The target is a bacterial GFA family protein.

Target sequence: MSTPVGPISGGCQCGEIKYVVEGTIFGLSVCHCHDCQRQSGSAFGLSLIVASDSFELIQGTLKTFETTTDSGRTKTCAFCPECGNRICNRTESRVSIKAGTLDDVSWLKPRAHLWVSRKQPWVDIPDGVTCYEFDSDG

Starting nanobody (VHH), numbered sequentially along the chain: QVQLVESGGALVQPGGSLRLSCAASGFTSDRYYIRWYRQAPGKEREWVAGMLSSGRFISYEDSVKGRFTISRDDARNTVYLQMNSLKPEDTAVYYCNVLTKYDYWGQGTQVTVSS

This is the structural model for those sequences.
């Protein structure tokens, strides 16, 4: 996956949350699971997956709640307390950034689709992307 | 009121060095992302270097890696761009930028590398 030239940054709709990303980027994926549909309020979630030490807030403080992944890991779901915008989900090693919150979205080209068994029927998956019935192996 | 004032731009010969300074004032947060941009005549403004206020997340545009160094002096509330091995292609107005809740920009300082 090609990252953009220059800094990666983003934030919430109301501007009270701002973050920057620098370092390890693992991938950009579309997740069709029901939780991601609910989180996004849409047909799927789109996440930029980065190492936990590659994500830093520069404005505001996120409100969080905890949940457990199918693998038994604790996942911290984070959002702007002022406008409700979901920003990311965090585990110990990784941050899944809601990619629609990036300041520059023009470079986003997902290469993986997860939980395709839950895909809404009207959504078409482009040729050349990797599809997983569930989570990726990775 | 956040204010950024760049200085240090000059005319230099190829292979020379310059240090740009960006004096910052009016910040109420200790968390911000510092960037240098440049704009050559007739071209779009391009990112050059960046770092977090903590000194982490230091990064450079490929054409300046190894030649330019971004740094910060907390005591003087000043950001620097050390530019070594300057080339004619580095000729541009250099802008200091600070990202917090908002983008803040300085007025720019002219760097001219003339052979």

Every structure and binding outcome described here is a computational prediction, and none has been measured.

What does F57S+K101R do to the starting design? In the binder's CDR2, F57 lies across target V20, E22 and D53 to E56. In CDR3, K101 touches target G15 and Q59 and forms a salt bridge with E16.

Prediction: Predicted binding is greatly reduced, and the starting design remains the baseline. The mutant cannot be placed reliably on the target. Serine gives up a broad aromatic surface while arginine keeps the charge, so F57S is the likelier cause, although neither mutation is isolated.

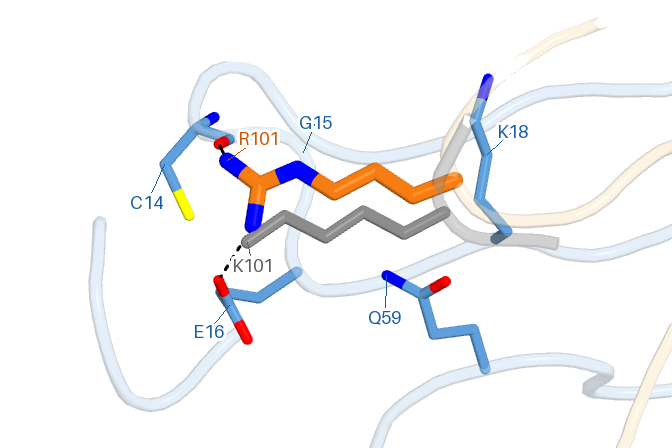
Binder K101R near target G15, E16, K18 and Q59, with the old side chain gray, the new one orange and target residues blue. Dashes in these pictures mark polar contacts in a single prediction; the description keeps to bonds found in a majority of the models.

How does I34M+T100S fare? Binder I34 in CDR1 makes no consistent target contact, and T100 in CDR3 only grazes target K18 and I58.

Prediction: This pair improves predicted binding and becomes the baseline. M34 stays off the interface, and S100 grazes the same residues. Elsewhere, binder R56 now rests against target E56, while K101 leaves target G15. These shifts do not clearly explain the gain.

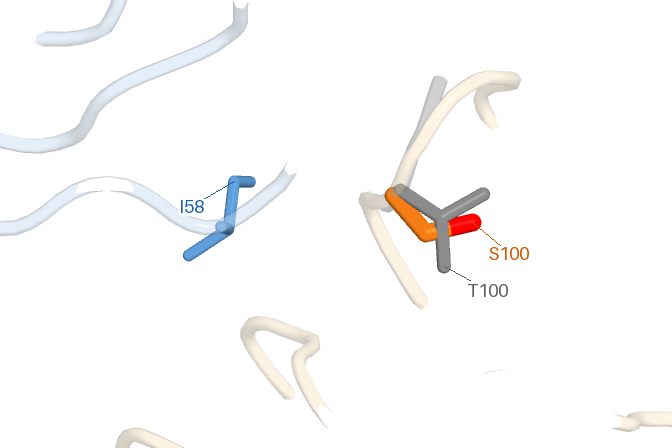
Binder T100S beside target I58.

What follows from R31P+S100Y? In CDR1, binder R31 lies against target I58 and Q59 and hydrogen-bonds to the G60 backbone. Binder S100 brushes target K18 and I58.

Prediction: Predicted binding is sharply reduced, and both mutations are dropped. No dependable complex emerges. Proline cannot supply arginine's hydrogen bond and restricts the loop, while tyrosine may be too large for position 100.

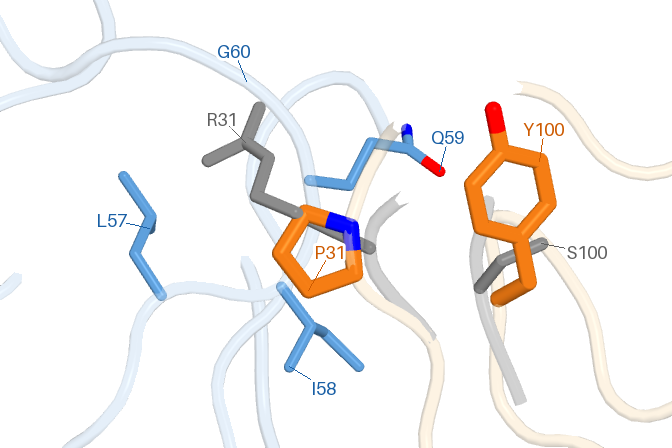
Binder R31P+S100Y with target L57, I58, Q59 and G60.

What is the effect of Y33A+L52F+S100T? Binder Y33 in CDR1 covers target P7 and V20, L52 in CDR2 meets target V20 and E56, and S100 lightly touches target K18 and I58.

Prediction: The baseline stays, because predicted binding is greatly reduced. The mutant's placement is uncertain. The starting design accommodates T100, so suspicion falls on removing the ring over a nonpolar patch, crowding position 52, or both.

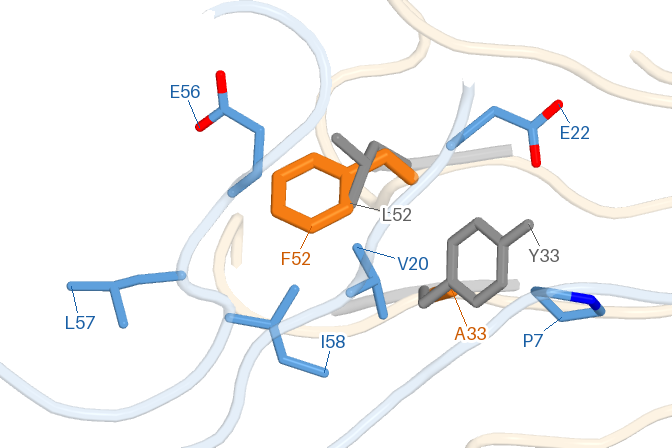
Binder Y33A+L52F, laid onto the baseline's pose, near target P7, V20, E22 and E56.

How does F57L+I58T compare with the baseline? Binder F57 spans target V20 to E22 and D53 to E56. Its CDR2 neighbour, the binder's own I58, has no lasting target contact.

Prediction: Predicted binding is reduced, so neither mutation is kept. L57 reaches only target E22 and S54, and T58 stays off the interface. New contacts from binder W47 to target V5 and binder S59 to target E22 apparently do not compensate. Leucine probably cannot cover the two target segments as a flat ring does.

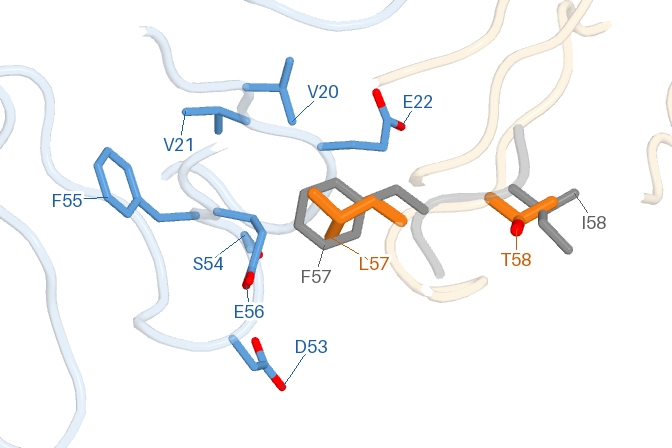
Binder F57L+I58T with target V20 to E22 and D53 to E56.

What happens with R56G+L99M? In CDR2, binder R56 hydrogen-bonds to the backbone of target D53 and lies against E56, forming a salt bridge. In CDR3, L99 touches target I58.

Prediction: Predicted binding is improved, and the baseline now carries I34M+R56G+L99M+T100S. G56 loses the arginine's contacts, while M99 keeps target I58 and also reaches S9. Methionine's longer, flexible chain may outweigh the lost salt bridge, but the two effects cannot be separated here.

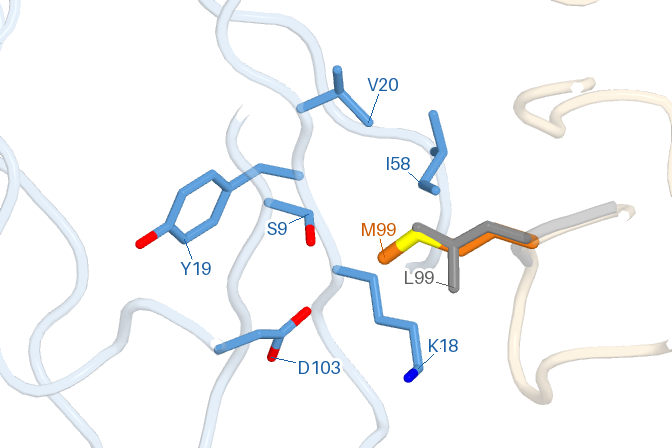
Binder L99M among target S9, K18, V20 and I58.

Where does M99L+S100A lead? Binder M99 contacts target S9 and I58, and S100 skims target K18, I58 and Q59.

Prediction: The pair reduces predicted binding and is set aside. L99 retains only target I58, and A100 grazes target K18 and Q59. Losing S9 fits the idea that reach matters at position 99, though alanine may contribute.

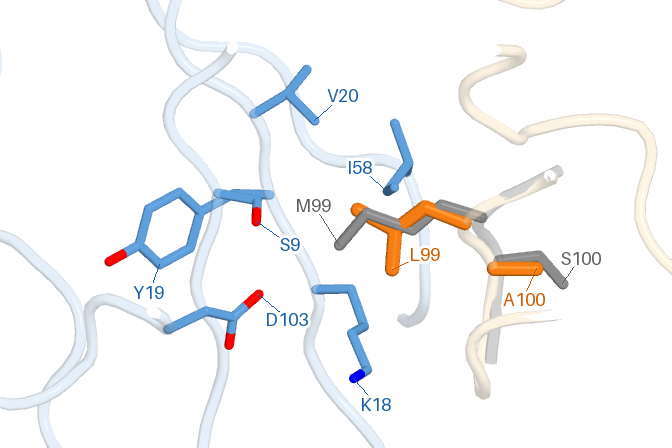
Binder M99L+S100A near target S9, K18, V20 and I58.

What does F57H+S59Y+Y102Q do? Binder F57 covers target V20 to E22 and D53 to E56. S59 in CDR2 has only glancing contact with target E22, as does Y102 in CDR3 with target K18.

Prediction: A large reduction in predicted binding leaves the baseline in place. There is no trustworthy arrangement from which to read contacts. Histidine is smaller and more polar than phenylalanine and may suit this surface poorly, while tyrosine could crowd position 59.

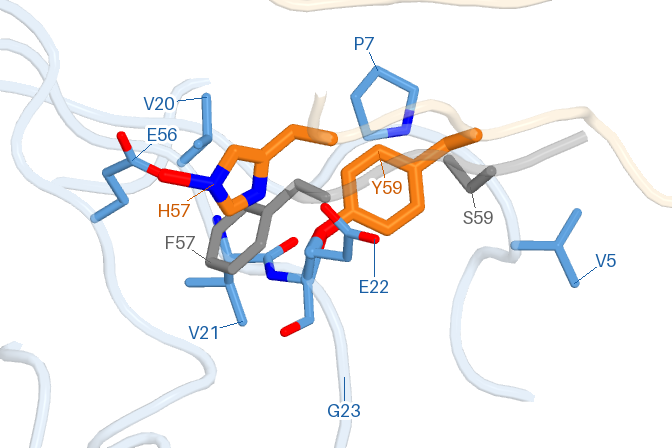
Binder F57H+S59Y near target P7, V20, E22 and E56.

How does Y32W+S59T turn out? Binder Y32 in CDR1 just brushes target I58, and S59 does the same to target E22.

Prediction: Predicted binding is greatly reduced, and the mutant is discarded. Its docking is unresolved, which such light original contacts do not explain. A larger ring or a branched side chain might disturb neighbouring binder residues that carry the interface.

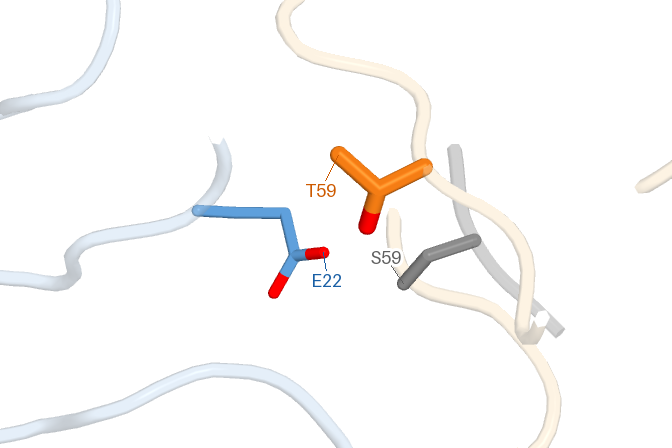
Binder S59T beside target E22.

What about Y32M+L52R? Binder Y32 grazes target I58, and L52 now rests against target E56.

Prediction: These mutations strongly reduce predicted binding and are not retained. No reliable complex is found. Although arginine could in principle pair with target E56, its length and charge may fit badly where a compact, nonpolar leucine sits. Losing the ring at position 32 may also matter.

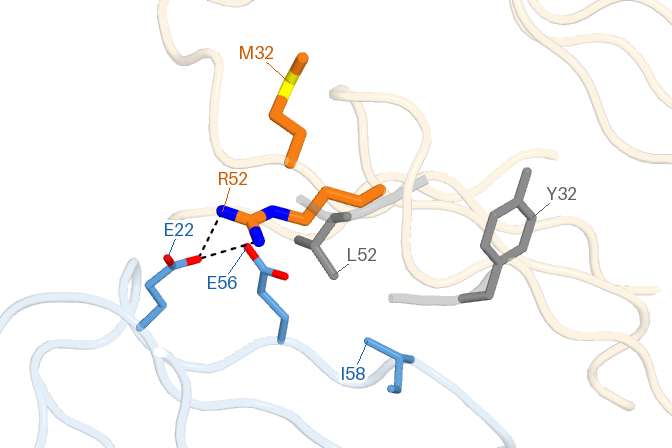
Binder Y32M+L52R with target E22, E56 and I58.

What results from R31K+F57L+K101G? Binder R31 contacts target I58, Q59 and the G60 backbone, and F57 spans target V20 to E22 and D53 to E56. Binder K101 forms a salt bridge with target E16, touches Q59 and hydrogen-bonds through its backbone to K18.

Prediction: With predicted binding greatly reduced, the baseline holds. The mutant has no well-defined position. Glycine cannot form the salt bridge, leucine offers less surface, and lysine may miss arginine's hydrogen bond, so several anchors probably weaken together.

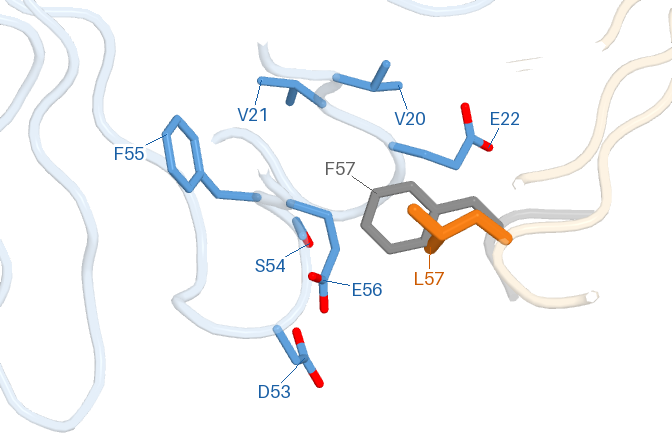
Binder F57L, laid onto the baseline's pose, against target V20 to E22 and D53 to E56.

How does the baseline respond to F57L+Y102N? Binder F57 lies over target V20 to E22 and D53 to E56, while Y102 skims target K18.

Prediction: Predicted binding is reduced by a wide margin, and neither mutation carries forward. The new contacts cannot be assigned. The loss is larger than with F57L+I58T, perhaps because Y102 supports CDR3, or because this baseline lacks R56 to help hold CDR2.

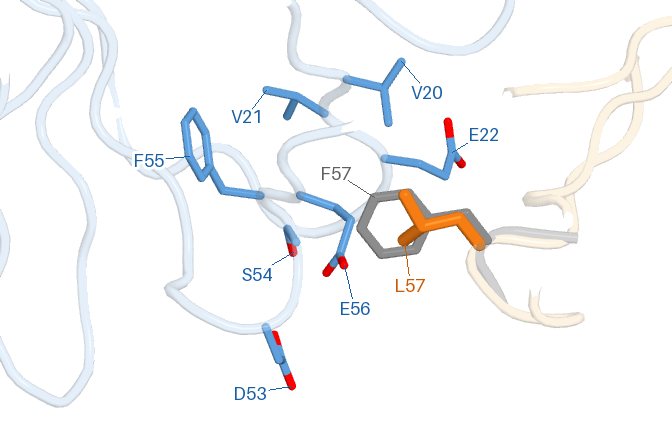
Binder F57L facing target V20 to E22 and D53 to E56.

What is expected of Y32Q+F57H+Y102D? Binder F57 covers the same target segments, while Y32 and Y102 lightly touch target I58 and K18, respectively.

Prediction: The mutant shows greatly reduced predicted binding and is dropped. It settles into no dependable orientation. Both mutants containing F57H fare poorly, consistent with a preference for phenylalanine, but both also replace Y102.

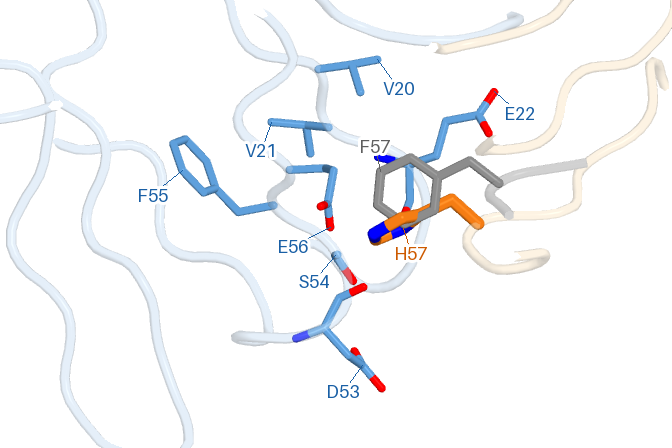
Binder F57H beside target V20 to E22 and D53 to E56.

What comes of F57V+M99L+K101R? Binder F57 spans target V20 to E22 and D53 to E56, M99 meets target S9 and I58, and K101 engages target E16, K18 and Q59.

Prediction: Predicted binding is sharply reduced, so the baseline stands. The complex is too uncertain to inspect. Valine and leucine probably cover less of the target, and arginine keeps lysine's charge but alters its geometry. Each could share in the loss.

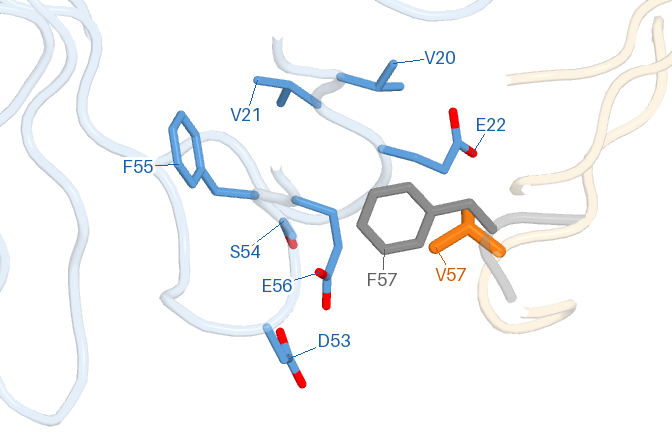
Binder F57V, laid onto the baseline's pose, with target V20 to E22 and D53 to E56.

How does R35S+G56R+S100A fare? Binder R35 in CDR1 grazes target P7, G56 has no consistent contact, and S100 brushes target K18, I58 and Q59.

Prediction: Predicted binding is greatly improved, and this mutant becomes the baseline. R56 regains its hydrogen bond to the target D53 backbone and its close contact and salt bridge with E56. S35 makes no lasting contact, and A100 grazes target K18 and I58. Having R56 and M99 together plausibly secures both CDR2 and CDR3, and removing a bulky charge near target P7 may help. No mutation can take sole credit.

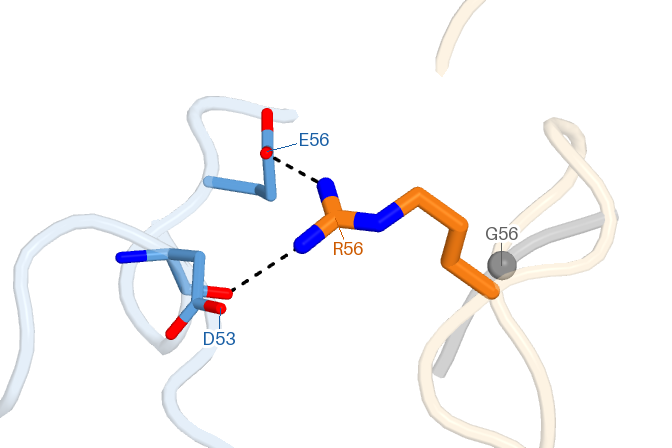
Binder G56R with target D53 and E56.

The best design overall carries I34M+R35S+L99M+T100A. Its predicted binding is greatly improved over the start, and its interface is modelled with confidence.

Final sequence: QVQLVESGGALVQPGGSLRLSCAASGFTSDRYYMSWYRQAPGKEREWVAGMLSSGRFISYEDSVKGRFTISRDDARNTVYLQMNSLKPEDTAVYYCNVMAKYDYWGQGTQVTVSS

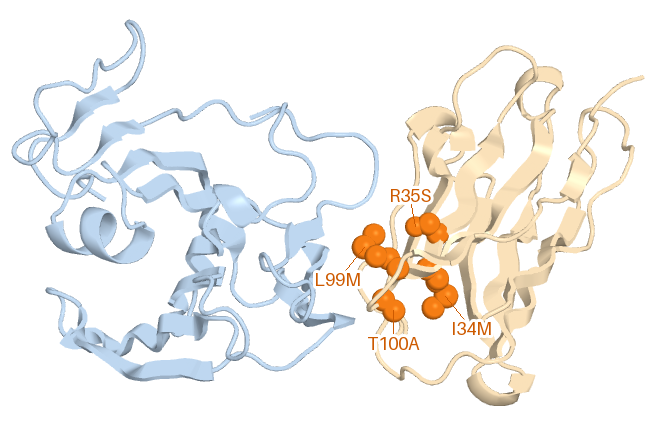
The whole final complex, with the target pale blue, the binder pale orange and side chains that differ from the start as orange spheres.

For this target, the predictions favor a broad aromatic contact supported by nonpolar packing and well-placed positive charges. Binder F57 spans target V20 to E22 and D53 to E56, with a compact L52 also meeting E56. Binder Y33 covers target P7 and V20, framework W47 covers target V5 to P7, and a long, flexible M99 reaches target P7, S9 and I58. Binder R56 and K101 pair with target E16 or E56, the arginine with E56 and the lysine with E16, while binder R31 hydrogen-bonds to the target G60 backbone. The best design also has small side chains at positions 35 and 100.

The predictions chiefly disfavor smaller or more polar replacements for F57. They also argue against enlarging L52 or S59, placing a large ring at position 100, and replacing R31, Y32, Y33, K101 or Y102. Because every mutant combines mutations, these preferences for individual binder positions remain inferences.